Side-chain changes in a minibinder against a Chloroflexota polyketide cyclase

Target, a polyketide cyclase from Chloroflexota or one domain of it: MYHFIVKKIIKQGFRDLSAGDYEAVLKRFARDIHFVFEGQHALGSELHSLDAVRLWFQRVLRIFPGLKFNVVQIVVSGWPWNTVVVSRLQVNAVLKNGQPYQNSLIQIVRLRWGRVVDDYLLENIQKLSAALAQQAQSGIDEAVATPICD

Starting binder, 65 residues: MRRRREMEEEFQRQFEEFERELRKAEREARENGVNDDEIFDIFLKMQEAFFRFMRRMMRRMERER

A model of the two together, with the target as the first chain:
């Protein structure tokens, strides 16, 4: 039962994010969250505060408005005091020039008593970098901004 | 360490008992026609309350050591 509830929670989190409700997602994060989005680009960050993670979500949604996530697979392991969740997702958006953007995302989350203490995210970096360059070329300067740090 | 292992075993026992009670409640709710979404919403809230309790218990035990 617990692992099934965890899967439902993760799916709801991505539905909330697809609706633009990143605050609902942040409610599950621990105060001392360790948050990593992999890569050397404007979205590539390693963050240790909820305030910085909020800024990061806001940046993502400004660069890719209407970003959608589709959960493909979830694997859950462990007990409530130490749970690891691996998720595979499809990511979709429409770029400012009207072209579709599609990517894959791997997320590794650690939960302690229902709170996210670690969140590791990796997209196909070649595809993401090309999409960021296209958004910057279309006038979204934040797509090539200095990564958020805390 | 033996004391940490004993604490985790107690957490496991408490969690397993909680899950047994949730499974009983789920079965009864389904037999009375409660839909899946209502069941999951209620049980998610019950699990969150149980986890808040267990977190407090764990922190208290760590401070007493």
């Amino acid at each position: 039962m617990y692992h099934f509830i965890v899967k439902k929670i993760i799916k709801q989190g991505f539905r909330d994010l697809s609706a633009g409700d990143y605050e609902a997602v942040l409610k599950r994060f621990a105060r001392d969250i360790h948050f990593v989005f992999e890569g050397q680009h404007a979205l590539g960050s390693e963050l240790h505060s909820l305030d910085a993670v909020r800024l990061w979500f806001q940046r993502v949604l400004r660069i890719f408005p209407g970003l959608k996530f589709n959960v493909v697979q979830i694997v859950v392991s462990g007990w409530p005091w130490n749970t690891v969740v691996v998720s595979r997702l499809q990511v979709n958006a429409v770029l400012k020039n009207g072209q579709p953007y599609q990517n894959s995302l791997i997320q590794i989350v650690r939960l302690r008593w229902g709170r996210v203490v670690d969140d590791y995210l990796l997209e196909n970096i070649q595809k993401l970098s090309a999409a960021l360059a296209q958004q910057a070329q279309s006038g979204i300067d934040e797509a090539v901004a200095t990564p958020i740090c805390d | 360490m033996r004391r940490r292992r004993e604490m985790e075993e107690e957490f496991q026992r408490q969690f397993e008992e909680f899950e047994r009670e949730l499974r009983k409640a789920e079965r009864e709710a389904r037999e009375n026609g409660v839909n899946d979404d209502e069941i999951f919403d209620i049980f998610l809230k019950m699990q969150e309350a149980f986890f808040r309790f267990m977190r407090r218990m764990m922190r208290r035990m760590e401070r007493e050591r």

The target site comprised helical residues Tyr2, Phe4, Ile5, Lys8, Ile9 and Arg28, loop residues Met1, Trp79, Pro80, Trp81, Trp113 and Gly114, and strand residue Arg115. Two binder helices lay across this largely hydrophobic surface. Every structure and outcome reported here was predicted by computation, and none was measured. Each variant was made from, and compared with, the best design so far, called the incumbent.

The first variant, F15A with F51Y, was expected to reduce affinity. On the target, Phe15 had rested against Tyr2, Trp79 and Pro80, and Phe51 against Tyr2, Pro80, Trp113 and Gly114. The variant could not be placed reliably. Removing one ring or adding a hydroxyl to the other could each have disturbed this packing.

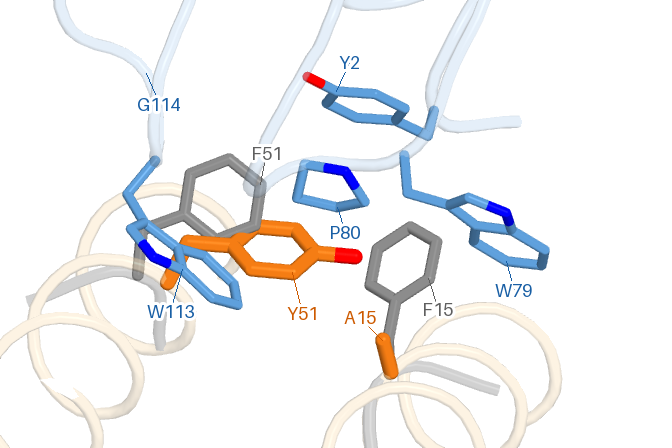
F15A and F51Y laid onto the earlier pose near target Tyr2, Trp79, Pro80, Trp113 and Gly114, with old side chains gray, new ones orange and target residues blue. In every panel, a dashed line is a polar contact in that particular model; the discussion ignores those that don't recur across predictions.

Combining E16R and E26V made binding less likely, by the model. These first-helix glutamates had only grazed target Trp79 and Met1, respectively. The variant's placement was uncertain, which the loss of such marginal contacts did not explain.

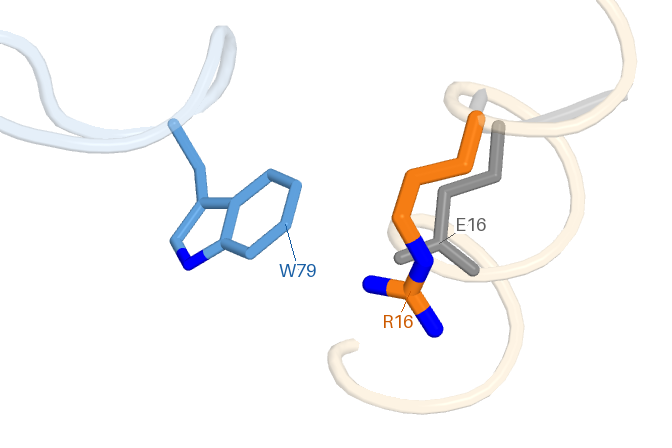
E16R laid onto the earlier pose beside target Trp79.

A29L with Q47F was expected to enhance affinity greatly, and this variant became the incumbent. Position 29 had no stable target contact before or after. On the second helix, Phe47 kept the glutamine's contacts with target Tyr2 and Ile5 and also reached Met1. Binder Phe50 and Arg55 gained target Trp113 and Arg115, respectively, while Phe51 left Pro80. A ring plausibly suited this nonpolar patch better than an amide, although neither change was tested alone.

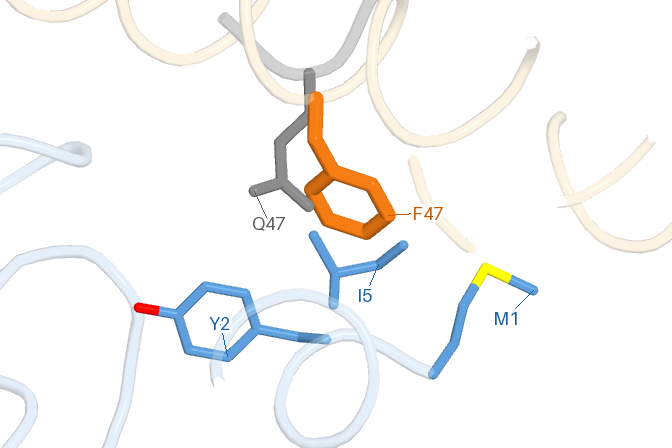
Q47F with target Met1, Tyr2 and Ile5.

F40L raised the modelled likelihood of binding and was carried forward. Phe40 had lain against Phe4, Ile5 and Lys8 of the target's first helix, and leucine retained Phe4 and Lys8. The contacts did not explain the gain, though a smaller hydrophobic side chain may have fitted more comfortably.

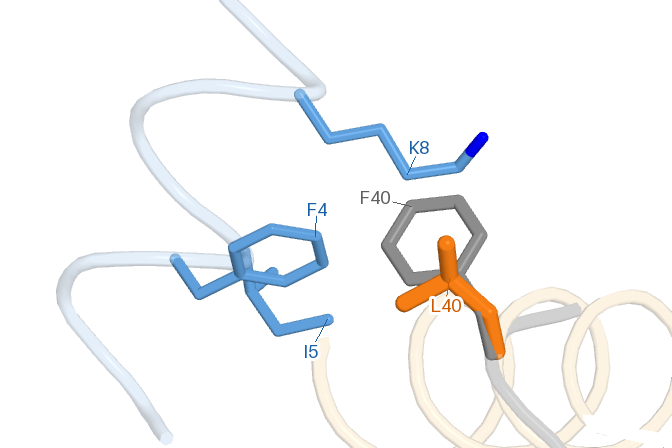
F40L with target Phe4, Ile5 and Lys8.

A large reduction in affinity was predicted for L22K with F47L. Leu22 had skimmed target Met1, whereas Lys22 brought a positive charge near target Lys8. Leu47 gave up the ring's contacts with target Met1, Tyr2 and Ile5 and merely brushed Ile9. The binder shifted: its Glu8 hydrogen-bonded to target Trp79, Phe11 traded Trp113 for Tyr2, and Phe15 left Trp79 and Pro80. Repulsion and lost packing may both have contributed.

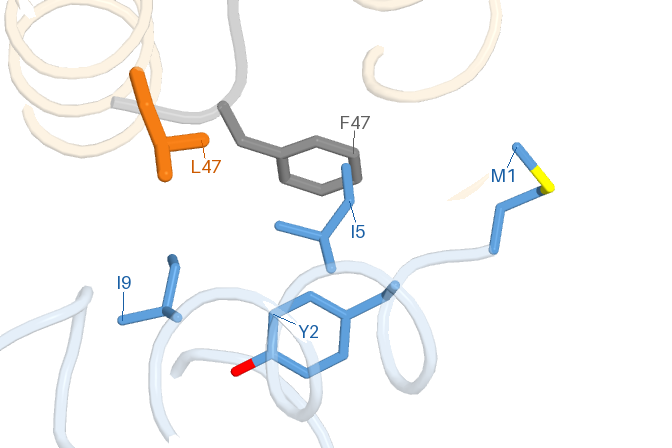
F47L with target Met1, Tyr2, Ile5 and Ile9.

The variant carrying F11N and L44M was more likely to bind, by the model, and replaced the incumbent. Asn11 touched target Trp81 and Trp113 as phenylalanine had. Leu44 had met target Ile9, while the longer, flexible Met44 lay against Ile5 and Lys8. Binder Phe15 gained target Trp81, and Met58 lost Trp113. Methionine may have followed the helical surface better, but the two changes could not be credited separately.

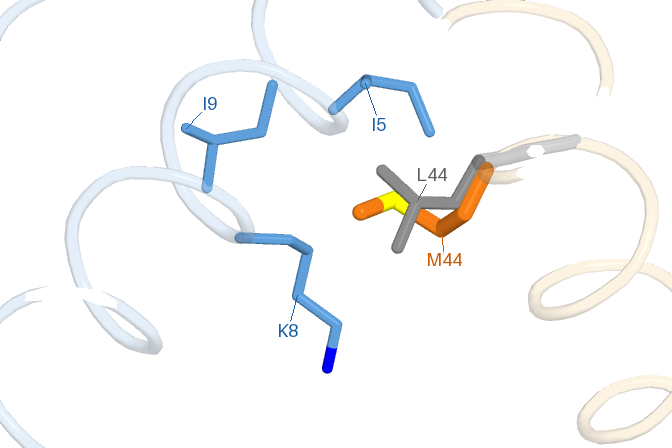
L44M with target Ile5, Lys8 and Ile9.

E26V together with the reversion M44L was expected to reduce affinity sharply. Glu26 had held no lasting target contact, while Met44 had covered target Ile5 and Lys8. No dependable binding position emerged. This was compatible with a preference for methionine, but E26V had also been part of an earlier unfavorable pair.

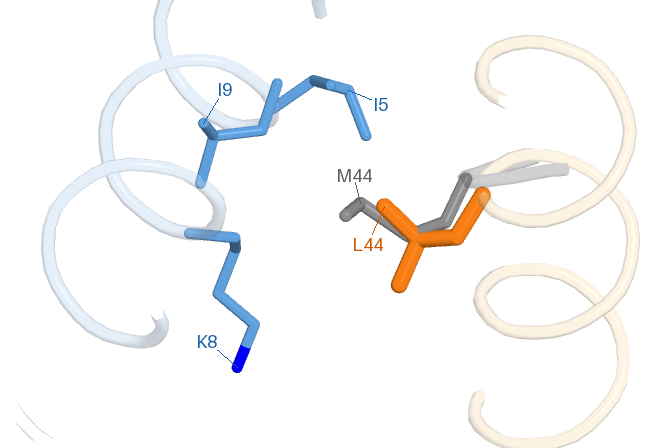
M44L laid onto the earlier pose near target Ile5, Lys8 and Ile9.

F51M alone lowered the expected affinity. Methionine stayed against target Trp113 and Gly114 but lost Tyr2, suggesting that a ring was better able to span the gap between the target's helix and loop.

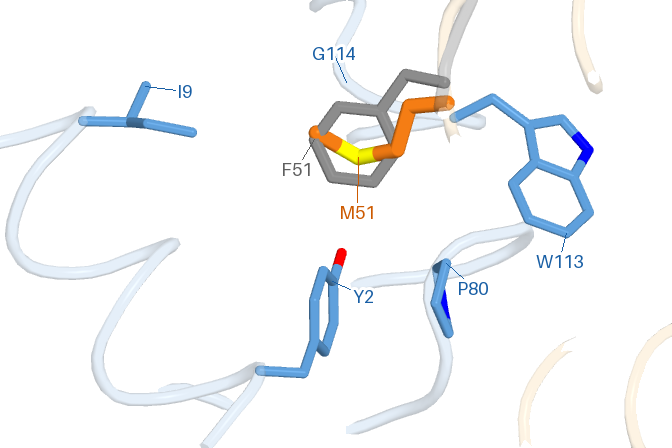
F51M with target Tyr2, Ile9, Pro80, Trp113 and Gly114.

With F51Y alone, the binder was far less likely to bind, by the model. Tyrosine kept the contacts with target Tyr2, Trp113 and Gly114. However, binder Met44 lost target Lys8 and Phe47 lost Met1, which Leu22 now touched. A ring was apparently not sufficient: the added hydroxyl may have been crowded or poorly satisfied in this nonpolar recess.

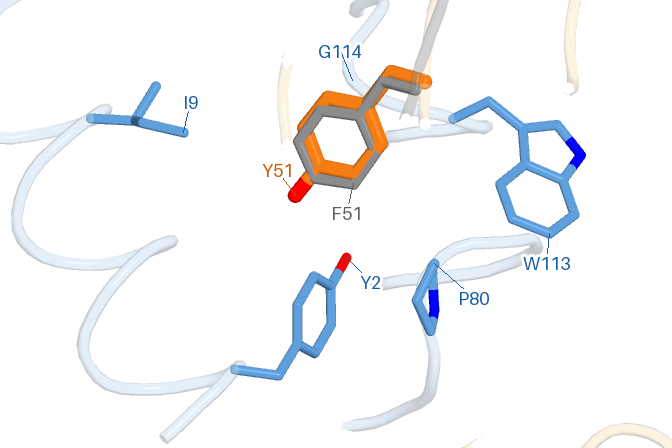
F51Y with target Tyr2, Ile9, Pro80, Trp113 and Gly114.

Predicted affinity fell steeply with F15P and E48Y. Phe15 had nestled among target Tyr2, Trp79, Pro80 and Trp81, and Glu48 had formed a salt bridge with target Arg28. The model could not settle on a placement. Proline removed a ring and probably distorted the first helix, while tyrosine removed the complementary charge.

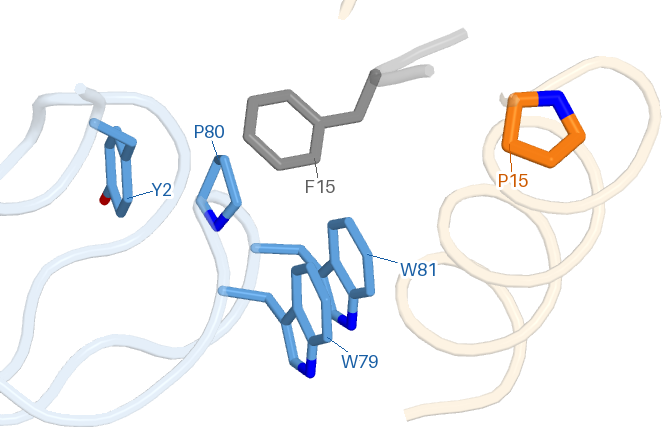
F15P laid onto the earlier pose near target Tyr2, Trp79, Pro80 and Trp81.

R5E paired with E26V was expected to reduce affinity substantially. Neither position engaged the target consistently, before or after, and binder Asn11 lost target Trp113. The contacts accounted for little of the drop. Valine is a weak helix former, so E26V may have unsettled the binder itself, but it was never isolated.

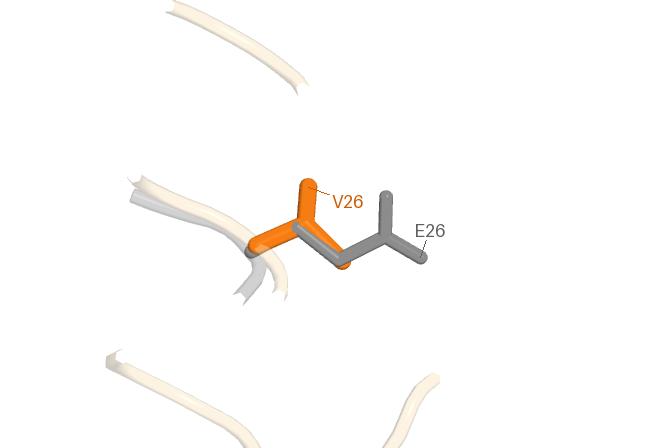
E26V, with the old binder laid onto the new pose and no target residue close enough to draw.

The model rated R55L less likely to bind. Arg55, on the second helix, had hydrogen-bonded to the backbone of target Trp113 and leaned on Trp113 and Arg115, despite the latter's like charge. Leucine kept only nonpolar contact with Trp113, and binder Phe15 lost target Trp81. New contacts from binder Glu19 to the target Tyr2 backbone, and from Leu22 and Arg23 to Met1, apparently did not offset the missing hydrogen bond.

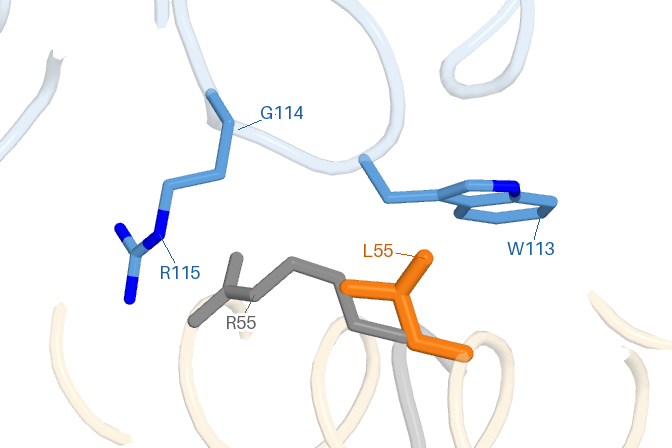
R55L with target Trp113, Gly114 and Arg115.

For F47T with R55H, the expected reduction in affinity was large, and the binding geometry was unresolved. Threonine was probably too small to cover target Met1, Tyr2 and Ile5 as Phe47 had, and histidine may not have reproduced arginine's bond to the target Trp113 backbone.

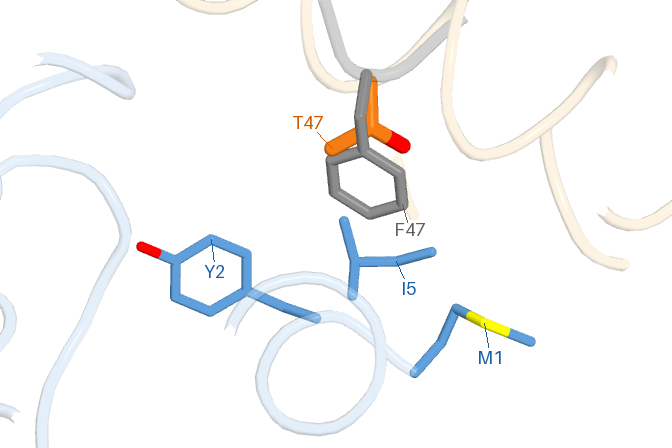
F47T laid onto the earlier pose near target Met1, Tyr2 and Ile5.

N11K and F15M together made binding much less likely, by the model. Lys11 preserved asparagine's contacts with target Trp81 and Trp113. Met15 kept only target Pro80, losing Tyr2, Trp79 and Trp81. The missing ring in this aromatic cluster was the likelier cause, though lysine's charge could not be excluded.

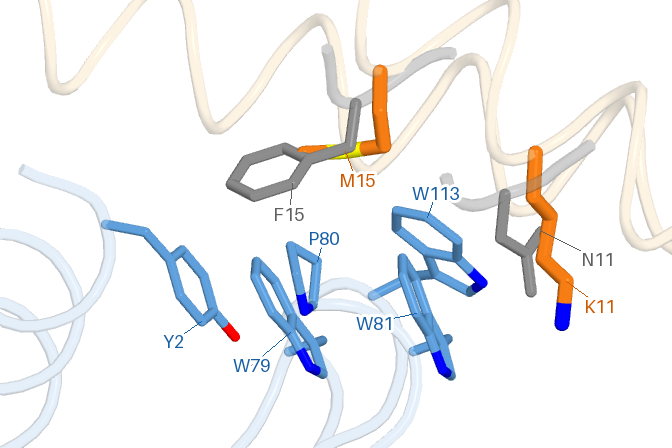
F15M and N11K with target Tyr2, Trp79, Pro80, Trp81 and Trp113.

The charge reversal E48K was expected to reduce affinity. The salt bridge from Glu48 to target Arg28 disappeared, and lysine found no stable partner. This single change suggested that an acid opposite Arg28 was useful.

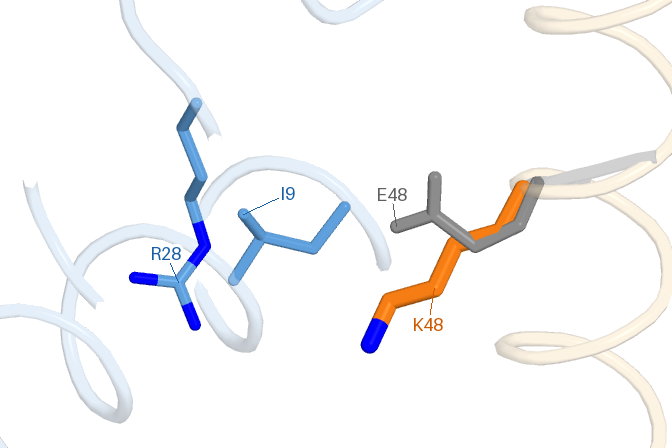
E48K with target Ile9 and Arg28.

R55N left the expected affinity essentially unchanged, and the incumbent was retained. Asparagine lost arginine's packing against target Trp113 and Arg115 but preserved the hydrogen bond to the Trp113 backbone. Binder Glu8 gained a hydrogen bond to target Trp81, Glu16 met Trp79, and Asn11 left Trp113. Taken with R55L, this suggested that the backbone bond mattered more than length or charge.

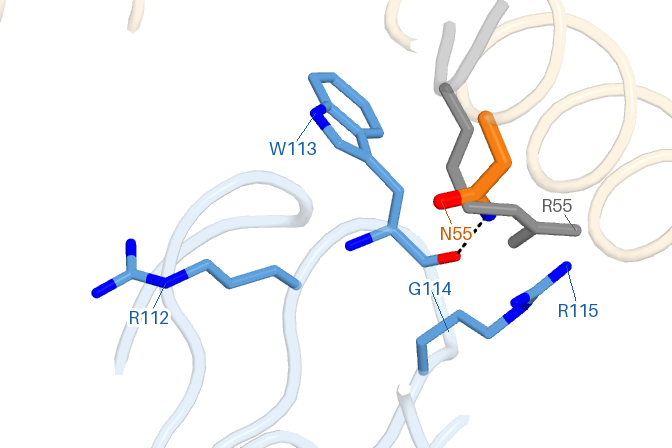
R55N with target Arg112, Trp113, Gly114 and Arg115.

A variant with N11D and F43I was about as likely to bind as the incumbent, by the model, and was not adopted. Asp11 still touched target Trp81 and Trp113. On the second helix, Ile43 kept phenylalanine's contact with target Met1 and added Ile5, while binder Leu22 also reached Met1. Both positions appeared tolerant, unless opposing effects cancelled.

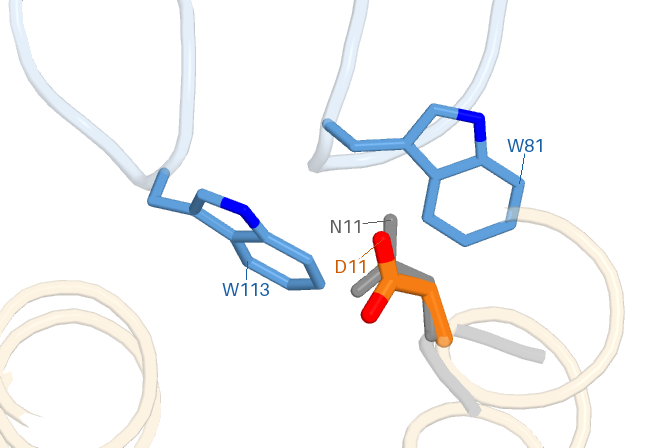
N11D with target Trp81 and Trp113.

The best design overall carried F11N, A29L, F40L, L44M and Q47F. Its interface was predicted with confidence, and it was far more likely to bind than the starting design, by the model.

Final binder: MRRRREMEEENQRQFEEFERELRKAERELRENGVNDDEILDIFMKMFEAFFRFMRRMMRRMERER

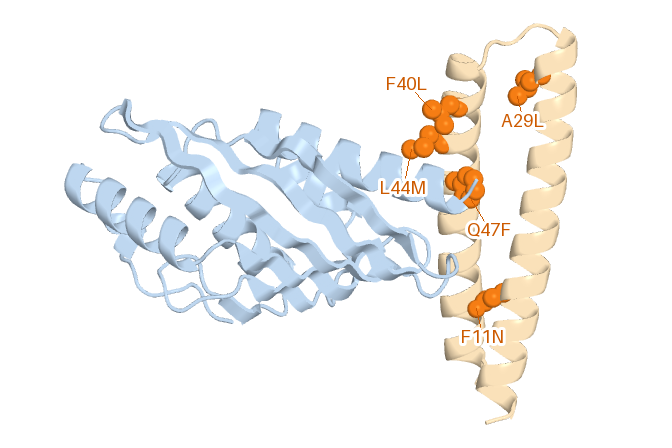
The final complex, with the target pale blue, the binder pale orange and side chains that differ from the start as orange spheres.

The predictions favored an interface carried by three binder phenylalanines around target Tyr2: Phe15 toward Trp79, Pro80 and Trp81, Phe47 over Met1 and Ile5, and Phe51 against Trp113 and Gly114. Only position 51 was tested by single changes. Along the target's first helix they favored aliphatic side chains, with leucine at 40 and, less certainly, methionine at 44. Binder Phe50 and Met54 also covered target Trp113 but were never varied. The preferred polar groups were an acid at 48 facing target Arg28 and a hydrogen-bond donor at 55, arginine or asparagine, for the Trp113 backbone. Position 11 accepted small polar residues, and 43 accepted isoleucine.

The predictions argued against tyrosine or methionine at 51, lysine at 48 and leucine at 55. On evidence from paired changes only, they also disfavored replacing the rings at 15 and 47, putting proline in the first helix, placing a positive charge near target Lys8, and using valine at 26.